The target is the 10 kDa chaperonin.

Target sequence: MFKPVNRHILIDVNRNEEDGVSSIILPEDYKPQQQKHSVVKVLNKSEDVKFDVLVGSKIVVDSSMIEEIVINNTIYNIILENYVVGVL

Starting binder: MEELINFFRRRLIRVLARAKDPDLRQPVGWKLGFLYRLRDGELDLDEEFIMSRFRRIYNFIEAAEEEVANQ

The two are predicted to dock like this:
Amino acid sequence: MFKPVNRHILIDVNRNEEDGVSSIILPEDYKPQQQKHSVVKVLNKSEDVKFDVLVGSKIVVDSSMIEEIVINNTIYNIILENYVVGVL
Amino acid sequence: MEELINFFRRRLIRVLARAKDPDLRQPVGWKLGFLYRLRDGELDLDEEFIMSRFRRIYNFIEAAEEEVANQ
């Protein structure tokens, strides 16, 4: 399993089938409708994460700060701890 | 800085208009959200952090454009 370091948290973003407005042409300044915050599940965490959070719990994060990385054809989603706004 | 943000935004919007896979559309949305907030001055980030994010956005766009061309 991927082990995050440097205050990162590995998260499961579990699909949101958000079909944005689909059109042949989108305007140059199009902003997709998306929730500013997401509820995600903690899969793993760096040992230097300073706030109390358990692997397996749900957290509320800033959606625009979620990163996707690909390693050996595997997709991981990570976020820095400072963009977690709540623990559920 | 603004020119690079607009370059990424336009390519991501084009991907979003073509992408059918929600697993592709969702991270496009995250990156557009980031770029809009960065352009609008809503994020207090240092330049090193921003450039690191831009490198990853660039690599994502390259892969995403190829994916929509093949779908």

All structures and outcomes described here were predicted by computer, and none was measured in an experiment.

## Candidate 1: Tyr36 and Arg39

The first candidate changed tyrosine 36 to histidine and arginine 39 to aspartate, both in the binder's second helix. Tyr36 had rested against the target's Tyr30 and Lys31 and hydrogen bonded to the backbone of its Asp29 and Tyr30. Arg39 had sat near the like charge of that same lysine.

Predicted affinity fell sharply, and the starting design remained the incumbent, the best design so far. The binder could not be placed reliably on the target. Losing the tyrosine's ring and hydroxyl may have outweighed any relief of repulsion, but the edits could not be judged separately.

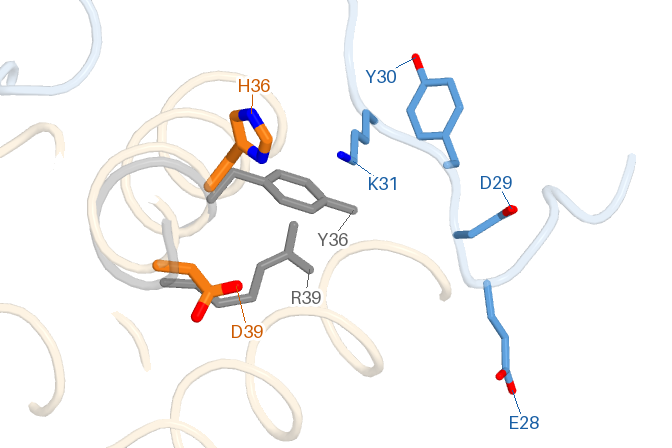
Tyrosine 36 to histidine and arginine 39 to aspartate are shown by target residues Glu28 to Lys31, with old side chains gray, new ones orange and the target blue. These views use one predicted model apiece and draw its polar contacts as dashes; some don't hold up in repeat predictions, and the text doesn't count them.

## Candidate 2: Leu16

Leucine 16 to valine shortened a first-helix side chain that had touched the target's Leu26, Tyr30 and Pro32.

Predicted affinity held about steady, and the incumbent stayed. Valine reached only Tyr30, which the binder's Leu32 now touched as well, and the binder's Asp40 lost its salt bridge to the target's Lys31. A smaller nonpolar residue apparently sufficed here.

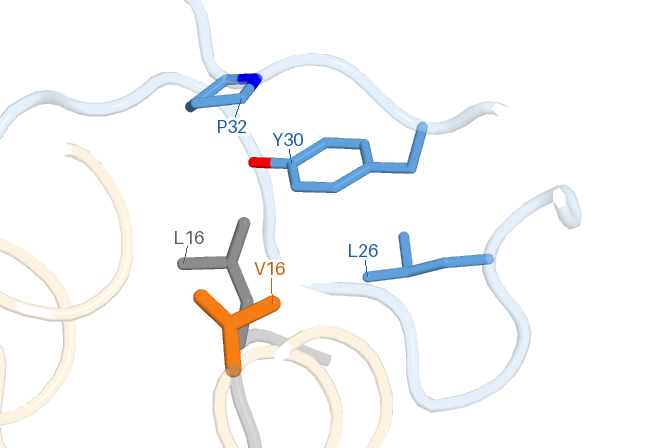
Leucine 16 to valine is shown with the target's Leu26, Tyr30 and Pro32.

## Candidate 3: Phe34, Asp40 and Arg56

This candidate combined phenylalanine 34 to leucine and aspartate 40 to alanine, in the second helix, with arginine 56 to glycine in the third. Phe34 had lain against the target's Ser64 and Met65, while Asp40 and Arg56 had formed salt bridges with its Lys31 and Glu67, respectively.

The edits lowered predicted affinity and were dropped. No dependable binding arrangement emerged. Reduced packing, lost charges or a helix loosened by glycine could each have contributed.

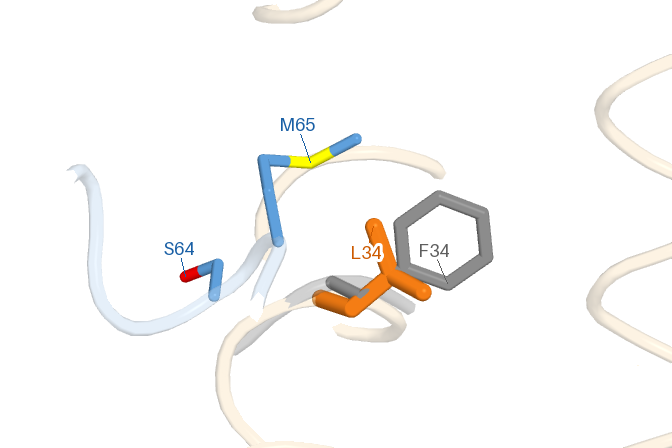
Phenylalanine 34 to leucine is shown with the target's Ser64 and Met65.

## Candidate 4: Leu16

Leucine 16 to histidine put a polar ring where leucine had met the target's Leu26, Tyr30 and Pro32.

Predicted affinity fell, so leucine stayed. Histidine still touched Leu26 and Tyr30. Since valine had given up more contact without penalty, the likely problem was polarity or shape against this hydrophobic patch.

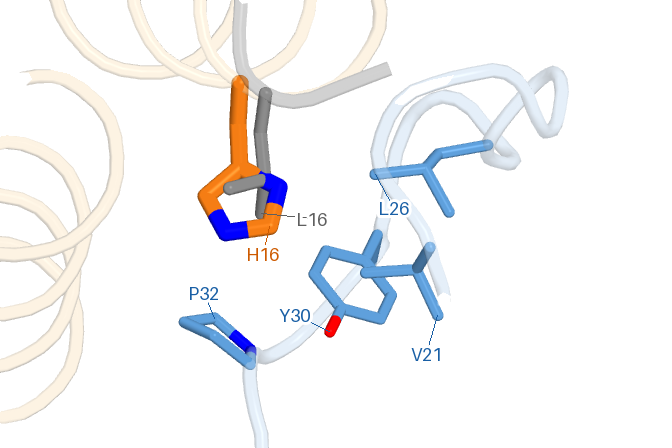
Leucine 16 to histidine is shown with the target's Val21, Leu26, Tyr30 and Pro32.

## Candidate 5: Arg53

The next edit was arginine 53 to tyrosine, in the third helix. The arginine had lain along the target's Glu67, formed a salt bridge with it and hydrogen bonded to the backbone of the target's Met65.

A steep fall in predicted affinity followed, and the edit was discarded. The model found no convincing placement for the binder. A rigid, neutral ring probably could not replace a flexible, positive side chain that served both an acid and the backbone.

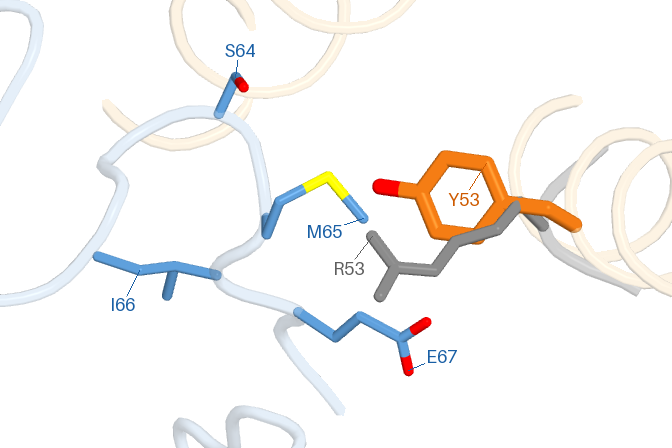
Arginine 53 to tyrosine is shown with target residues Ser64 to Glu67.

## Candidate 6: Tyr36

Tyrosine 36 to asparagine replaced the ring that had touched the target's Tyr30 and Lys31 and hydrogen bonded to the backbone of its Asp29 and Tyr30.

The incumbent held, as predicted affinity fell. Asparagine kept only the Lys31 contact, presumably being too short for the rest. Elsewhere, the binder's Ile13 gained the target's Glu28, and its Phe34 lost the target's Ser64.

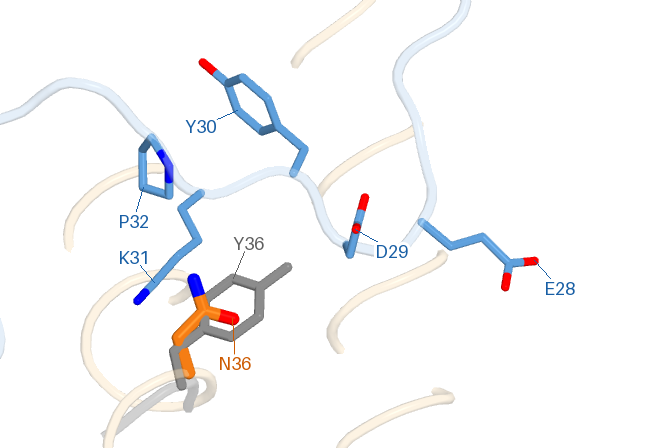
Tyrosine 36 to asparagine is shown with target residues Glu28 to Pro32.

## Candidate 7: Ala17

Alanine 17 to lysine lengthened a first-helix residue that had sat against the target's Leu26.

Predicted affinity declined, and alanine was kept. Lysine still touched Leu26 and added a hydrogen bond to its backbone, but the binder's Ile13 lost Leu26 and its Phe34 lost the target's Ser64. The extra bulk may have disturbed the surrounding fit.

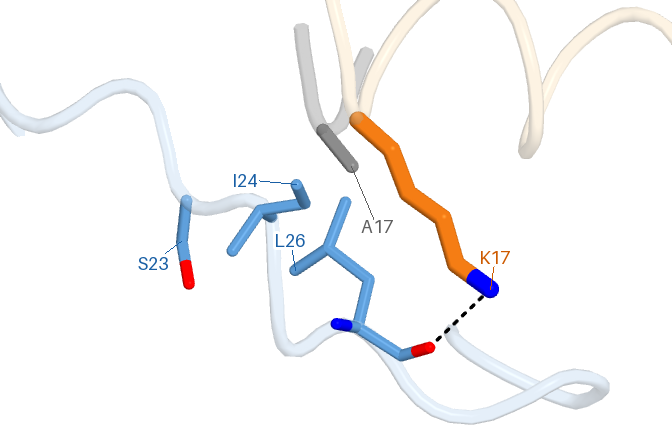
Alanine 17 to lysine is shown with the target's Ser23, Ile24 and Leu26.

## Candidate 8: Arg56

Arginine 56 to phenylalanine exchanged charge for an aromatic ring. The arginine had both packed against the target's Glu67 and formed a salt bridge with it.

This lowered predicted affinity and was not kept. Phenylalanine preserved the packing without the salt bridge, and the binder's Arg37 now lay near the target's similarly charged Lys36. Glu67 seemed to need a positive partner here.

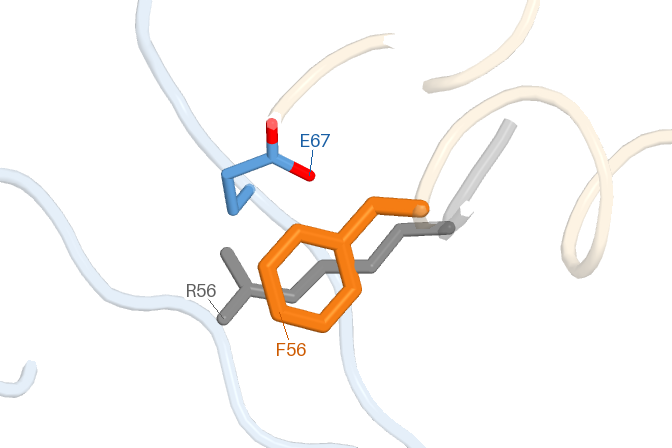
Arginine 56 to phenylalanine is shown with the target's Glu67.

## Candidate 9: Arg37

Arginine 37 to lysine altered a second-helix residue that had formed a salt bridge with the target's Asp62 and a hydrogen bond with its Ser64.

Predicted affinity was essentially unchanged, leaving the incumbent in place. Lysine reproduced both interactions and also packed against Ser64, suggesting that either positive side chain would serve.

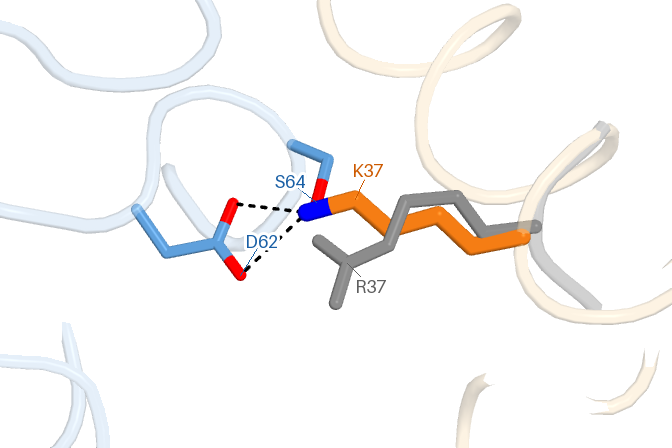
Arginine 37 to lysine is shown with the target's Asp62 and Ser64.

## Candidate 10: Ala17 and Arg25

Alanine 17 to methionine came with arginine 25 to methionine. Ala17 had touched the target's Leu26, while Arg25, in the second helix, had only brushed the target loop from Glu18 to Val21.

Predicted affinity fell, and neither edit survived. Met17 spread over the target's Ile24, Ile25 and Leu26 and made a backbone hydrogen bond with its Ser23, while Met25 remained marginal. The binder's Lys31 gained a salt bridge to the target's Glu68, and its Trp30 lost the target's Asn77. These contacts did not explain the fall, though position 17 may again have been crowded.

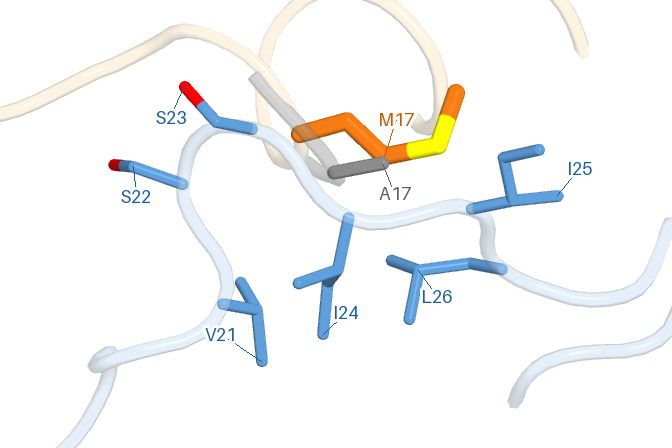
Alanine 17 to methionine is shown with target residues Val21 to Leu26.

## Candidate 11: Pro27

Proline 27 to methionine changed a second-helix residue that had rested on the target's Glu68.

Predicted affinity rose sharply, and this candidate became the incumbent. Methionine kept Glu68 and reached the target's Ile75. The binder's Gln26 and Lys31 gained hydrogen bonds to the backbone of the target's Asn16 and Ile66, respectively, although its Trp30 lost the target's Asn77. The longer side chain probably supplied useful hydrophobic contact, and removing proline may also have let the helix settle.

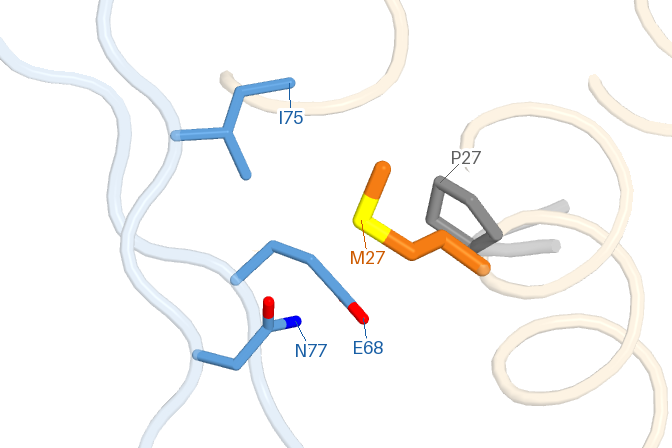
Proline 27 to methionine is shown with the target's Glu68, Ile75 and Asn77.

## Candidate 12: Asp23 and Phe60

Aspartate 23 to serine, in the second helix, accompanied phenylalanine 60 to leucine, in the third. Asp23 had formed a salt bridge with the target's Arg15, and Phe60 had touched its Glu68 and Ile75.

The pair raised predicted affinity and passed into the incumbent. Ser23 only grazed Arg15, and Leu60 kept just Glu68. The binder's Arg10 also lost its salt bridge to the target's Glu28, and its Gln26 lost the hydrogen bond to the target's Asn16. These losses did not account for the gain, and neither edit could be credited alone.

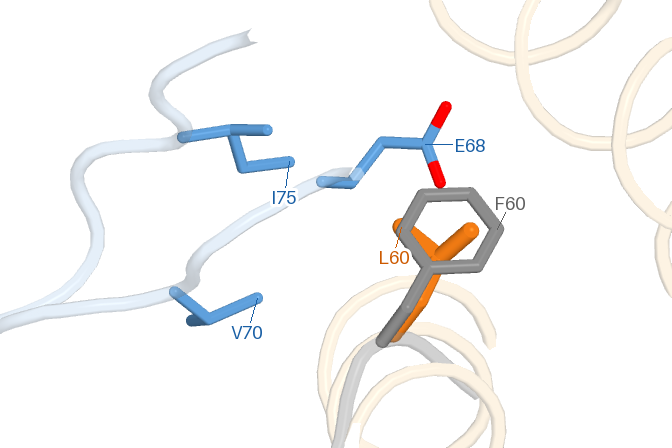
Phenylalanine 60 to leucine is shown with the target's Glu68, Val70 and Ile75.

## Candidate 13: Ala17 and Ala19

This candidate changed alanine 17 to glycine and alanine 19 to glutamine. Ala17 had met the target's Leu26, and Ala19, in a binder loop, had skimmed the target's Ser22.

Predicted affinity hardly moved, so the incumbent stood. Gly17 made only faint contact, and Gln19 made none that persisted. The binder's Ile13 picked up the target's Tyr30, while its Asp40 lost the salt bridge to the target's Lys31. Position 17 seemed to tolerate shrinking better than growing.

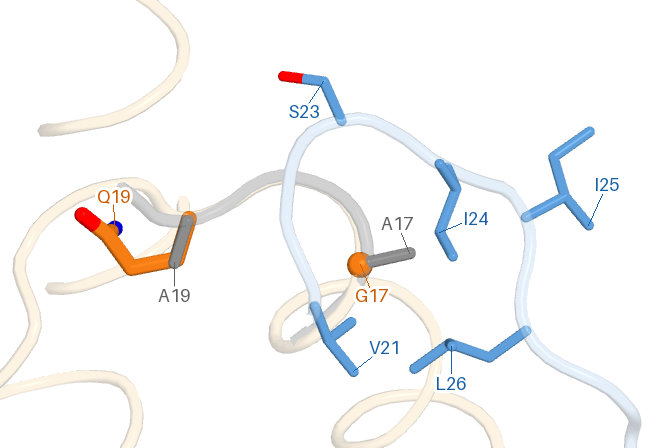
Alanine 17 to glycine and alanine 19 to glutamine are shown with the target's Val21 and Ser23 to Leu26.

## Candidate 14: Gln26 and Arg53

Glutamine 26 to tyrosine was paired with arginine 53 to glutamine. Gln26 had lightly touched the target's Gln34 and its stretch from Val13 to Asn16. Arg53 had engaged the target's Glu67 and Met65 backbone.

Predicted affinity dropped steeply, and both edits were discarded. The binding geometry was too uncertain to interpret. As in candidate 5, position 53 had lost its charge, a plausible cause, though the bulky Tyr26 could also have interfered.

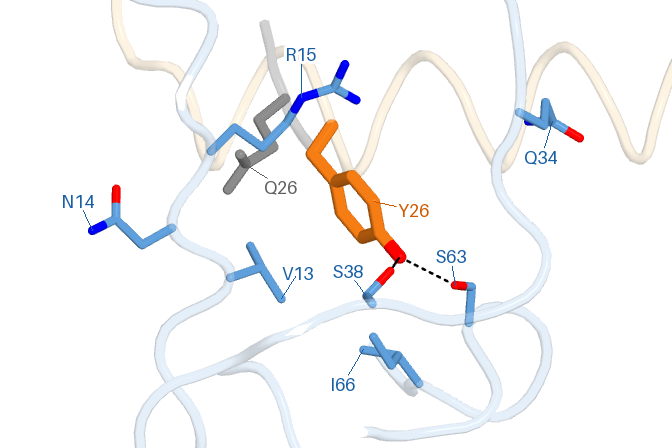
Glutamine 26 to tyrosine is shown with target residues including Val13, Arg15, Gln34 and Ile66.

## Candidate 15: Gly29, Gly33 and Glu67

The edits were glycine 29 to alanine and glycine 33 to glutamine, in the second helix, and glutamate 67 to glutamine, in the third. Gly29 had made slight contact with the target's Pro32 and Gln34, as had Gly33 with its Ser64. The binder's Glu67 had had no consistent partner.

Predicted affinity rose, making this the new incumbent. Ala29 packed against Pro32 and Gln34, while Gln33 touched Ser64 and hydrogen bonded to the backbone of the target's Gln35. Gln67 remained unengaged. The binder's Ser23 and Gln26 gained hydrogen bonds to the target's Arg15 backbone and Gln34, respectively. Its Arg39 no longer lay near the target's Lys31, and its Leu43 lost the target's Met65. Replacing the glycines plausibly filled gaps and stiffened the helix, but no edit was tested alone.

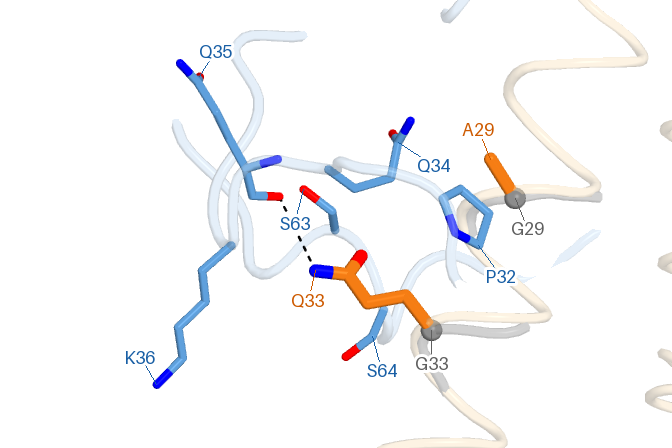
Glycine 33 to glutamine and glycine 29 to alanine are shown with target residues including Pro32, Gln34, Gln35 and Ser64.

## Candidate 16: Arg10, Ile13 and Leu16

The first helix received arginine 10 to asparagine, isoleucine 13 to valine and leucine 16 to glutamate. In the incumbent, Arg10 had formed a salt bridge with the target's Glu28, Ile13 had touched its Leu26, and Leu16 had touched its Leu26 and Tyr30.

Predicted affinity fell, and the edits were set aside. Asn10 and Val13 held no stable contacts, and Glu16 only brushed the target's Pro32. The binder's Arg9 and Ala17 lost their partners too, despite gains elsewhere at the target's Met65. The helix appeared to let go of the target, perhaps partly because a charge now faced the hydrophobic patch.

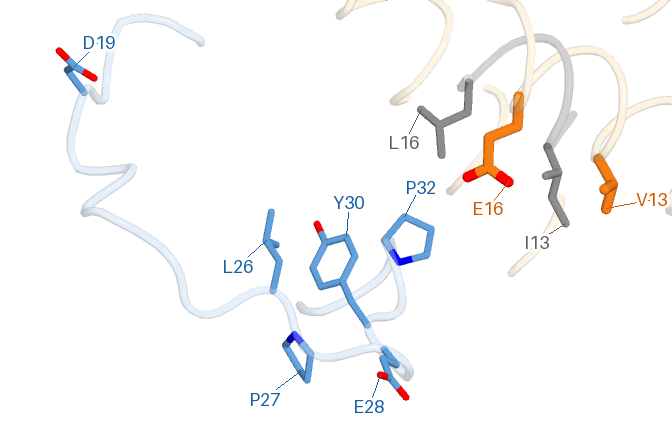
Leucine 16 to glutamate and isoleucine 13 to valine are shown with target residues including Leu26, Glu28, Tyr30 and Pro32.

## Candidate 17: Glu66

Glutamate 66 to threonine changed a third-helix residue that had scarcely reached the target's Asn73.

Predicted affinity stayed about level, and the incumbent was retained. Threonine found no lasting contact, consistent with a peripheral position.

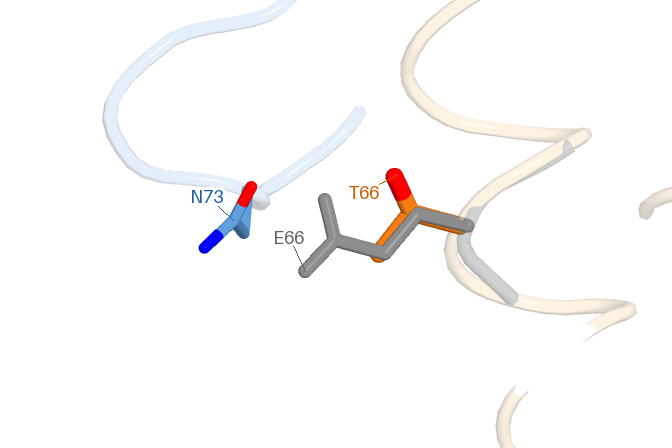
Glutamate 66 to threonine is shown with the target's Asn73.

## The resulting design

Candidate 15 was the best overall, with a confidently modelled interface and predicted affinity far above the start. It carried Ser23, Met27, Ala29, Gln33, Leu60 and Gln67.

Final binder: MEELINFFRRRLIRVLARAKDPSLRQMVAWKLQFLYRLRDGELDLDEEFIMSRFRRIYNLIEAAEEQVANQ

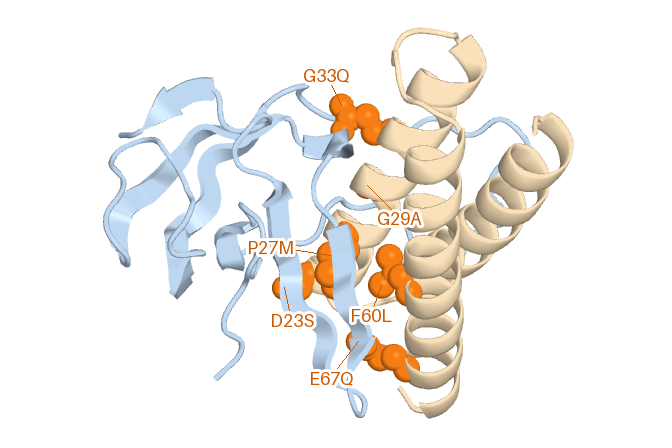
The final complex is shown with the target pale blue, the binder pale orange and side chains that differ from the start as orange spheres.

## What the target wanted

The predictions favored a second helix that fitted the target closely. Methionine at binder position 27, reaching the target's Ile75, was the only edit to raise predicted affinity on its own. Alanine at 29 and glutamine at 33 were favored as part of a group, as were serine at 23 and leucine at 60. Tyrosine at 36 suited the target loop around Tyr30. The binder's Trp30 and Phe34 packed against the target's stretch from Ser63 to Ile66, though neither was tested alone.

Opposite the target's acids, the predictions favored positive charge: arginine at binder positions 53 and 56 for Glu67, and arginine or lysine at 37 for Asp62. By the target's Leu26 and Tyr30, they favored a nonpolar residue at binder position 16 and a small one at 17.

The edits to avoid, on these predictions, were those that neutralized position 53 or 56, shortened Tyr36, made position 16 polar or enlarged position 17. Added contacts alone did not guarantee higher predicted affinity.